# Designing a minibinder against a DUF3168 protein

The target was a DUF3168 domain-containing protein from an unclassified Thermoanaerobacterium.

Target sequence: MSNIYELIYNTLISLGYPVREQGTFGNTEMLPETFITYQIINETNDTHYDNKIASTTTRVQLVLYSKKPAIKQSADQLFRSVMLPAGFLRVSGRDLPFNQDTGHYGYTSDYIFYKEE

Starting binder sequence: QLEKELEELKRKAIYFFFNYQQLKNLADAFDDGDGPEVAAIYARKAERFYNQGKYYKREIKRLEALIKQ

Predicted starting complex, target first:
Amino acid sequence: MSNIYELIYNTLISLGYPVREQGTFGNTEMLPETFITYQIINETNDTHYDNKIASTTTRVQLVLYSKKPAIKQSADQLFRSVMLPAGFLRVSGRDLPFNQDTGHYGYTSDYIFYKEE
Amino acid sequence: QLEKELEELKRKAIYFFFNYQQLKNLADAFDDGDGPEVAAIYARKAERFYNQGKYYKREIKRLEALIKQ
Repeated sequence: MSNIYELIYNTLISLGYPVREQGTFGNTEMLPETFITYQIINETNDTHYDNKIASTTTRVQLVLYSKKPAIKQSADQLFRSVMLPAGFLRVSGRDLPFNQDTGHYGYTSDYIFYKEE
Repeated sequence: QLEKELEELKRKAIYFFFNYQQLKNLADAFDDGDGPEVAAIYARKAERFYNQGKYYKREIKRLEALIKQ
């Protein structure tokens, strides 16, 4: 099985938009019209009686940015369509304020992934 | 020459304001969770990015005025 970063990326890229880990855009880089970012927020472990890891829960924050409001309005449905079948569970979602400097609408949503070891 | 400098400043302003929004969204996620001290760190970092973006916006305004002359 690929690591959790590869799983998140491969799941999101199937939507057909550029996908980047948060913070990886350069200061001379143009932002796409529509794109998705992800950031692992938290990773927690449960342990067995022998102090070996029994399970891992990963929480990931997703954001869809788009200059087109209709795409942003569909963002939750788009995320659910790929994340839920991939084994993620939705925890939260909300609109971001319109970014007047970049011209993007935004929708952010957190998902969790539970893995038994 | 001035137009090239103006474009570069616009790209820098975009970079800092975009990162400001991302850092703020990240801070909000920790504040919702169990890490208010971590949230504060990201919020302070976001504020520094915001201030840098404002600096570049002022420089853009000055350069646009020069181009009009």

All structures and binding effects described here were model predictions, and experiments might show something different.

## The target's sheet and the loop around its Asn27

Given p.Gln22Gly, in the binder's first helix, the model expected improved binding. The starting design had no reliable placement, whereas this candidate settled with Gly22 just grazing target Gln22 and Tyr65. Removing the side chain probably let the helix approach the target's sheet. This candidate became the incumbent, the best design so far and the basis for further replacements.

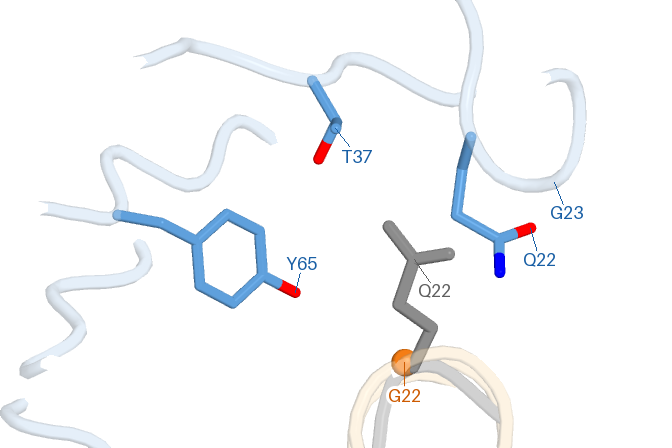
Binder p.Gln22Gly, with the old residue gray, the new one orange, and target Gln22, Gly23, Thr37 and Tyr65 blue. Only one of the repeated predictions is pictured each time, with dashes for its possible hydrogen bonds; the text goes by what most predictions agree on, which may be fewer bonds.

Computed against the incumbent, p.Ala29Asn was negative for binding and was dropped. Binder Ala29 had lightly touched Ile41 and Gln61 on the target's strands; with asparagine, the binder's placement became uncertain. A larger, polar amide may have fitted poorly beside the isoleucine.

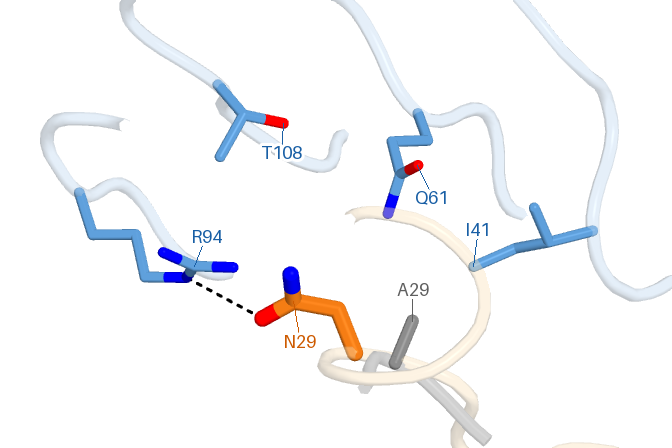
Binder p.Ala29Asn beside target Ile41, Gln61, Arg94 and Thr108.

The interface after p.Lys12Gln/p.Tyr15Glu was predicted to be far less stable, and the incumbent stayed. Binder Tyr15 had rested against target loop residues Gly26 and Asn27, while Lys12 only brushed the latter. The candidate had no dependable binding mode. Exchanging a ring that could cover the loop for a carboxylate was a likely cause, although neither replacement was tested alone.

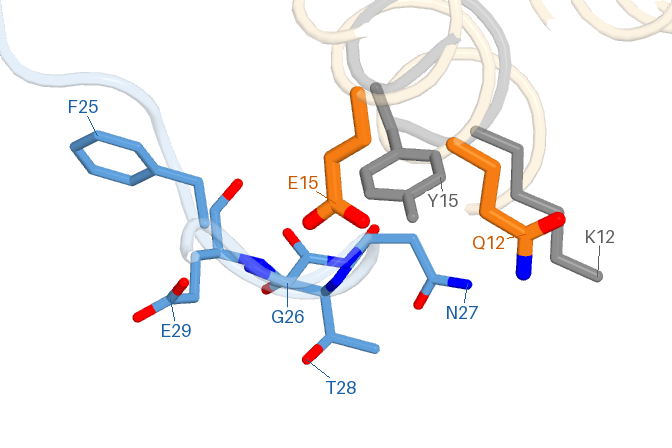
Binder p.Lys12Gln/p.Tyr15Glu, overlaid on the earlier pose, with target Phe25 through Glu29.

What p.Lys12Leu/p.Asp28Ala did to predicted binding was improve it, and both replacements were kept. Binder Leu12 lay against target Asn27 more fully than lysine had, and binder Leu26 gained contact with target Gln22. Binder Ala28 gave up the aspartate's salt bridge to target Arg94 and only skimmed that residue, so the bridge appeared dispensable.

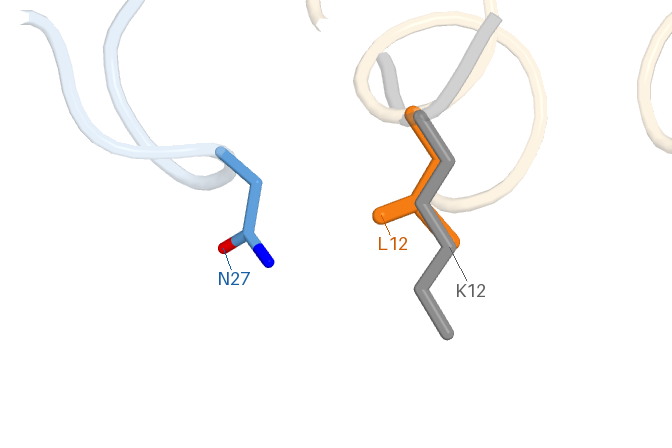
Binder p.Lys12Leu next to target Asn27.

## Around target Leu31 and the neighboring strands

Given p.Ile14Asp, the model expected greatly diminished binding, and the replacement was rejected. Binder Ile14 had packed against target Leu31; with aspartate, no convincing complex emerged. In this incumbent, the other contacts may have been unable to offset a charge replacing a hydrophobic contact.

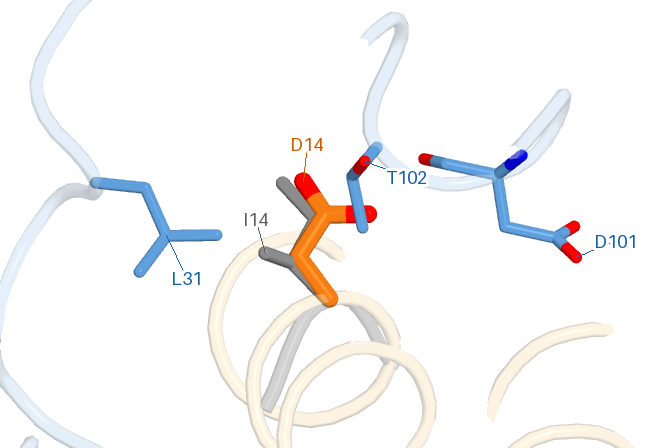
Binder p.Ile14Asp, overlaid on the earlier pose, near target Leu31, Asp101 and Thr102.

The computed outcome of p.Tyr15His/p.Ala29Phe was strongly negative for binding, so the incumbent stood. Binder Tyr15 had covered target Gly26 and Asn27, and binder Ala29 had sat against target Ile41, but the candidate could not be placed reliably. The smaller histidine may have covered the loop poorly, the phenylalanine may have crowded the sheet, or both.

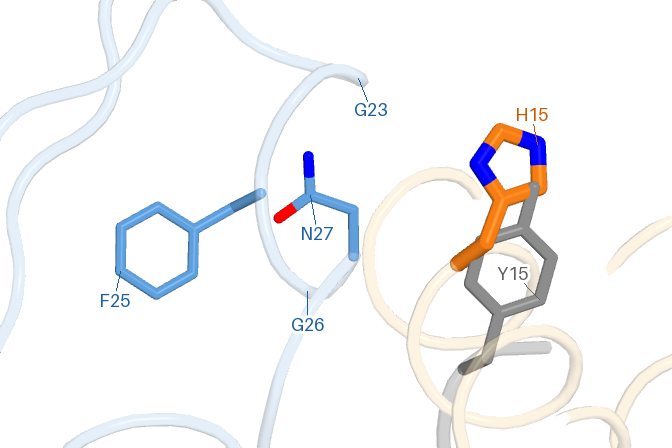
Binder p.Tyr15His with target Gly23, Phe25, Gly26 and Asn27.

After p.Phe18Ile/p.Tyr20Ser, the modelled interface was plausibly more stable, and this candidate took over. Binder Ile18 kept the phenylalanine's contacts with target Leu31, Phe35 and Tyr65, exchanging target Phe25 for Thr102. Binder position 20 made no lasting contact either way. Binder Arg11 gained hydrogen bonds to the backbone of target Gly26 and Asn27, while binder Leu12 left target Asn27 and binder Gln21 lost its bonds to target Pro97 and Asn99. The compact isoleucine may have reseated the helix, though its effect was not isolated.

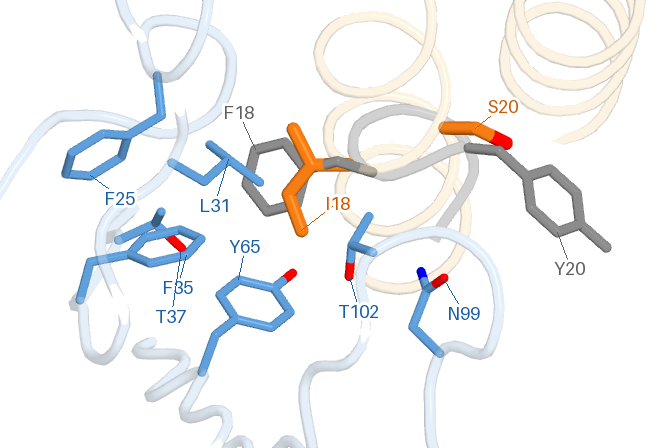
Binder p.Phe18Ile/p.Tyr20Ser with target Phe25, Leu31, Phe35, Tyr65 and Thr102.

What p.Gly22Trp did to predicted binding was reduce it sharply, and glycine stayed. Binder Gly22 had sat close to target Gln22 and Tyr65, and tryptophan left the binder without a defined position. There was probably no room for an indole between helix and sheet.

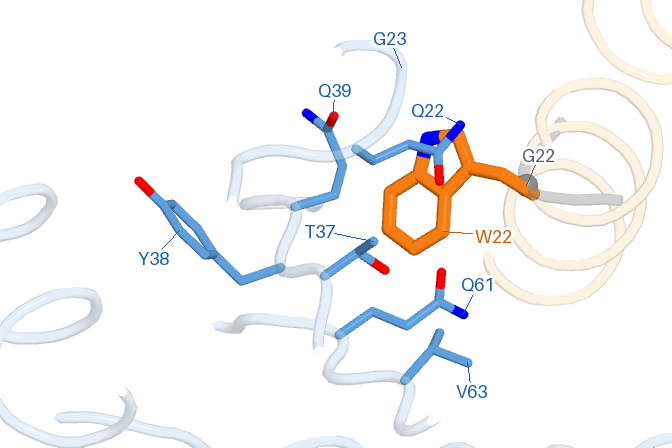
Binder p.Gly22Trp, overlaid on the earlier pose, among target Gln22, Thr37, Gln39, Gln61 and Val63.

Given p.Ile14Tyr/p.Gly22Ile/p.Lys57Arg, the model expected much weaker binding, and none was retained. In the incumbent, binder Ile14 contacted target Leu31 and Thr102, binder Gly22 lay near the sheet, and Lys57 on the binder's second helix formed a salt bridge with target Asp101. The candidate had no trustworthy placement. Crowding at binder position 22 would match the glutamine and tryptophan results, but the other replacements could have contributed.

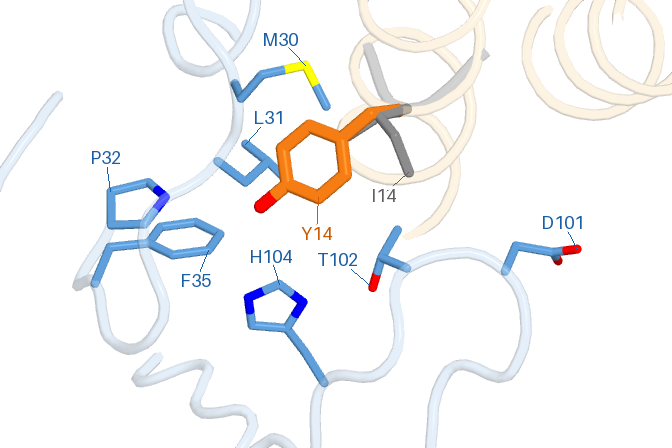
Binder p.Ile14Tyr, overlaid on the earlier pose, near target Leu31, Phe35, Thr102 and His104.

Computed against the incumbent, p.Arg11Gln/p.Lys57Trp was strongly negative for binding and was discarded. Binder Arg11 had bonded to the backbone of target Gly26 and Asn27 and lain along target Thr28, Glu29 and Met30, while binder Lys57 paired with target Asp101. Removing two positive charges near acidic loops might explain why no clear binding mode remained.

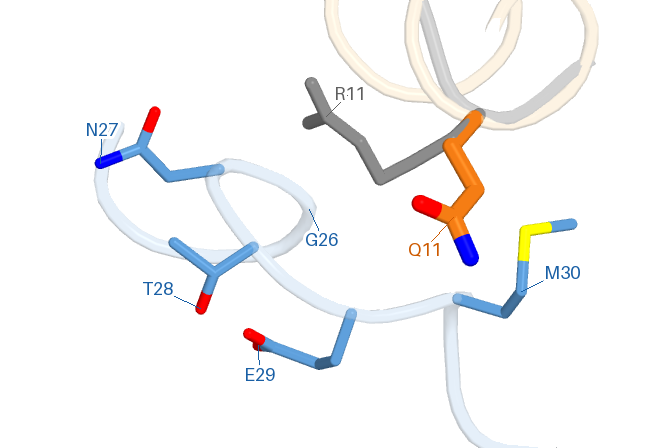
Binder p.Arg11Gln, overlaid on the earlier pose, with target Gly26 through Met30.

## The sheet around target Gln61 and Ile41

The predicted interface after p.Leu26Thr was plausibly more stable, and threonine was carried forward. Binder Leu26 had leaned on target Gln39; Thr26 instead hydrogen-bonded to target Gln22 and Gln61, with a backbone bond to the latter as well. A small hydroxyl side chain probably suited these amides better than leucine. Binder Gln21 recovered its bonds to target Pro97 and Asn99 and reached target Leu96, although binder Gln21 and Asn25 both lost contacts with target Tyr65.

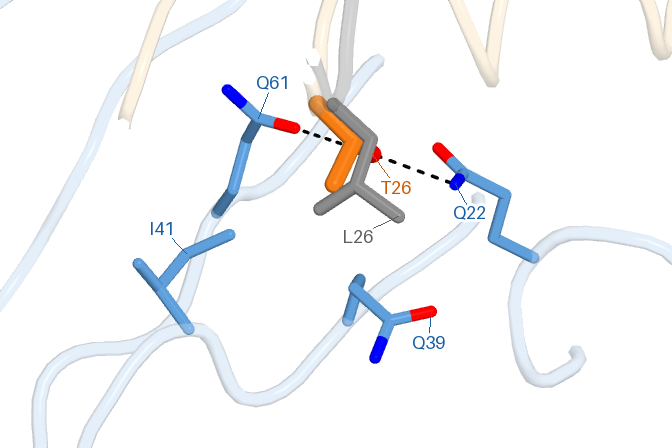
Binder p.Leu26Thr among target Gln22, Gln39, Ile41 and Gln61.

What p.Tyr15His/p.Asn25Leu did to modelled binding was reduce it greatly, so neither was kept. Binder Asn25 had hydrogen-bonded to target Gln61, Arg94 and Thr108. Of those bonds, leucine kept only the backbone one to Gln61, and it lay against target Val63 and Leu96. Binder His15 kept the tyrosine's loop packing and added bonds to the target backbone, while binder Asn19 and Gln21 lost bonds to target Gly23 and Pro97, respectively. Loss of the asparagine's polar network was a reasonable explanation, but His15 had also appeared in an earlier poor candidate.

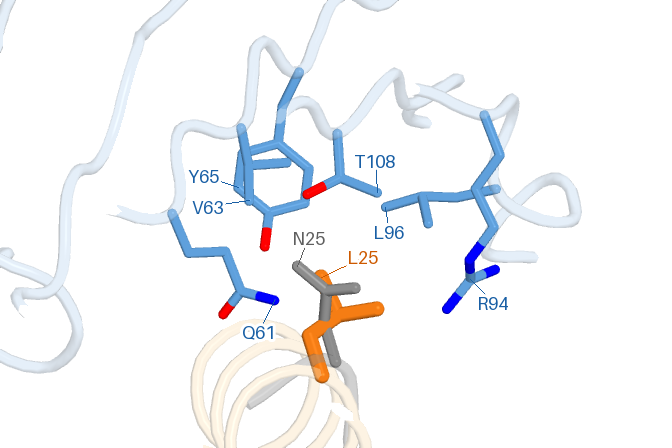
Binder p.Asn25Leu with target Gln61, Val63, Arg94, Leu96 and Thr108.

Given p.Phe30Asn, the model expected diminished binding, and phenylalanine remained. Its ring had packed against target Ile41, which asparagine scarcely reached. Binder Asn25 and Thr26 picked up contacts, but binder Gln21 lost its hold on target Leu96, Pro97 and Asn99. Target Ile41 seemed to prefer a hydrophobic partner.

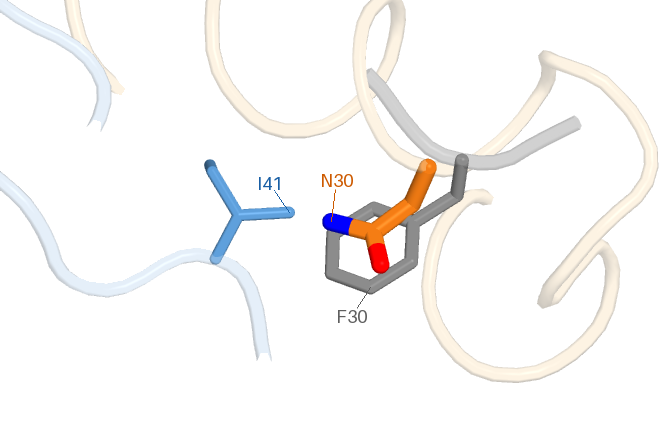
Binder p.Phe30Asn beside target Ile41.

## The edges of the interface

The computed outcome of p.Arg11Leu/p.Leu12Lys was flat for binding, leaving the incumbent in place. Binder Leu11 lost the arginine's hydrogen bonds but still lay along target Thr28, Glu29 and Met30. Binder Lys12 brushed target Asn27, where leucine had made no steady contact, and binder Ile14 left target Thr102. Packing may have supplied much of the value of binder position 11, or the lysine may have compensated for the lost charge.

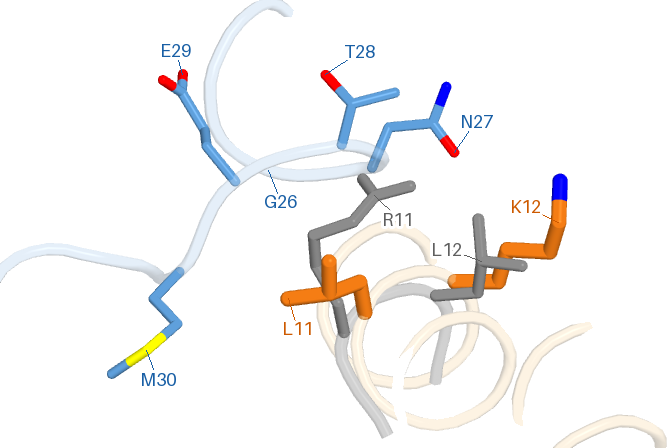
Binder p.Arg11Leu/p.Leu12Lys with target Gly26 through Met30.

After p.Leu12Lys/p.Ile14Asp/p.Gly33Leu, the modelled interface was plausibly more stable, and all three entered the incumbent. Binder Leu33 reached target Arg59, which glycine had not, and binder Asp32 gained a salt bridge to that arginine. Binder Asn25 added packing against target Gln61, while binder position 12 stayed out of steady contact. Binder Asp14 kept the isoleucine's contacts with target Leu31 and Thr102, although it had been very damaging alone in an earlier incumbent. Contacts gained since then, or the accompanying replacements, may have made it tolerable; nothing showed that it helped.

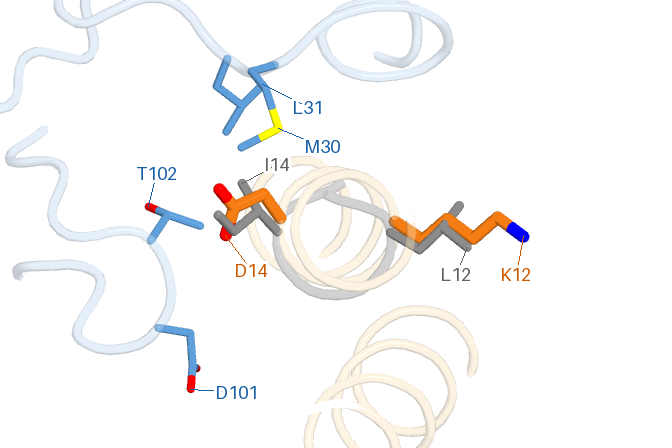
Binder p.Leu12Lys/p.Ile14Asp with target Met30, Leu31, Asp101 and Thr102.

What p.Ala13Lys/p.Asn51Gln did to predicted binding was essentially nothing, and the pair was not adopted. Unlike alanine, binder Lys13 reached the target, bonding to the backbone of its Asp101. Binder position 51, on the second helix, remained uninvolved, and binder Gln21 lost packing against target Asn99. A new bond from a flexible lysine may have been worth little in competition with water.

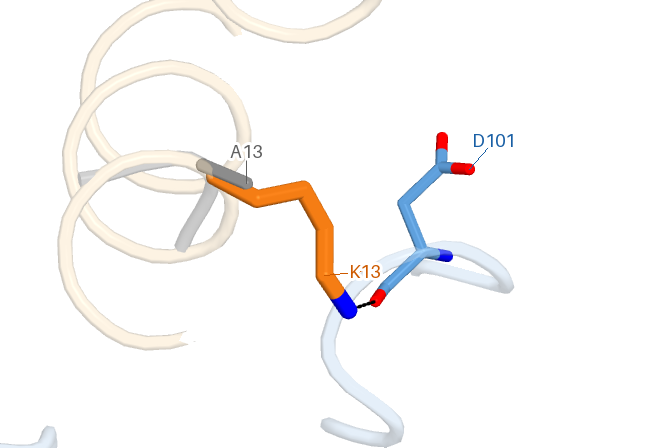
Binder p.Ala13Lys near target Asp101.

Given p.Arg11Leu/p.Asp14Asn/p.Phe30Asn, the model expected weaker binding, and the incumbent held. In the binder, Leu11 again lost the arginine's loop bonds, Asn14 kept the aspartate's contacts, and Asn30 retained only a faint touch on target Ile41. Binder Tyr15 and Asn19 lost contacts with target Gly23, despite some new packing elsewhere. The result agreed with p.Phe30Asn alone, without proving it responsible.

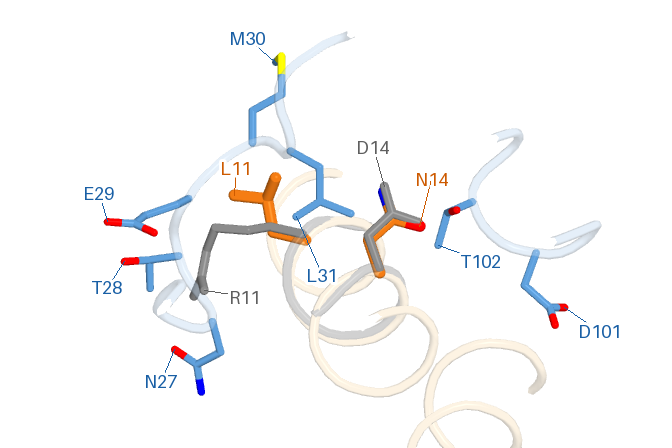
Binder p.Arg11Leu/p.Asp14Asn with target Asn27 through Leu31, Asp101 and Thr102.

## Beside target Gln22 and Gly23

Computed against the incumbent, p.Gln1Ser/p.Leu23Phe was flat for binding and was set aside. Neither residue at binder position 1 engaged the target. Binder Leu23 had grazed target Gln22, whereas Phe23 lay against target Gln22 and Gly23. However, binder Asp32 and Leu33 lost target Arg59, and binder Asn25 lost packing against target Gln61, perhaps cancelling the gain.

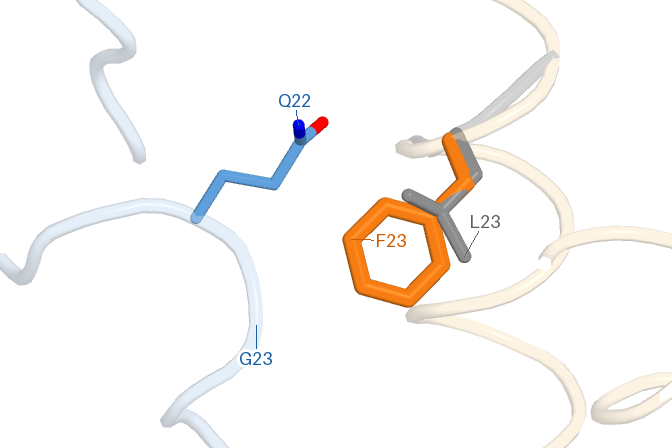
Binder p.Leu23Phe, from the paired replacement, with target Gln22 and Gly23.

The predicted interface after p.Leu23Phe alone was plausibly as stable as before, so leucine stayed. The ring again made fuller contact with target Gln22, while binder Asn25 and Leu33 lost packing against target Gln61 and Arg59, respectively. Extra bulk here seemed to trade one contact for another.

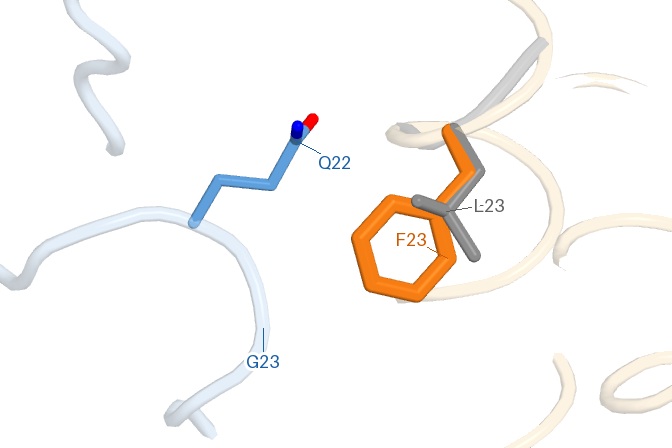
Binder p.Leu23Phe alone, beside target Gln22 and Gly23.

## The whole interface

The best design carried p.Ile14Asp/p.Phe18Ile/p.Tyr20Ser/p.Gln22Gly/p.Leu26Thr/p.Asp28Ala/p.Gly33Leu, with position 12 back at its original lysine. It had a confidently modelled interface and was predicted to bind far better than the start.

Final binder sequence: QLEKELEELKRKADYFFINSQGLKNTAAAFDDLDGPEVAAIYARKAERFYNQGKYYKREIKRLEALIKQ

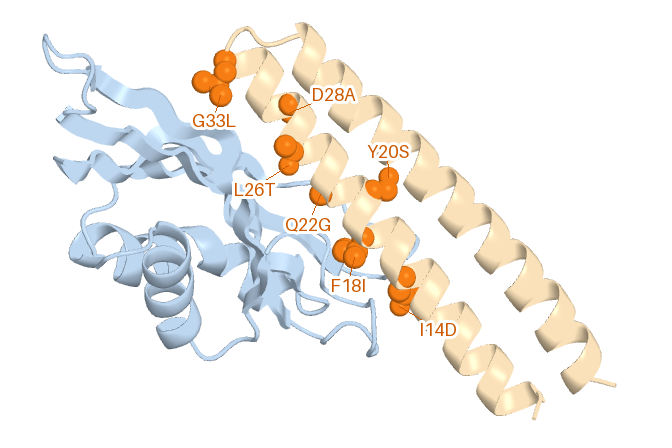
The final complex, with the target pale blue, the binder pale orange and side chains that differ from the start as orange spheres.

The predictions favored a binder helix lying close across the target's sheet. The clearest preferences, each from a single replacement, were glycine at binder position 22, threonine at 26 for the target's glutamines, and alanine at 29 and phenylalanine at 30 against target Ile41.

Combined replacements gave less direct support to binder Asn25 for bonding to target Gln61, Arg94 and Thr108, binder Ile18 for the hydrophobic patch around target Phe35, binder Tyr15 over the loop at target Gly26, and binder Leu33, with Asp32, at target Arg59. Binder Arg11, Asn19, Gln21 and Lys57 supplied polar contacts to the target's loops. Binder positions 11, 12, 13 and 23 tolerated some variation, while tolerance at 14 depended on the surrounding design.

The predictions argued against bulk at binder position 22 and asparagine at 29 or 30. With less certainty about the individual causes, they also disfavored phenylalanine at 29, leucine at 25, glutamate or histidine at 15, and removing the positive charges at 11 and 57 together.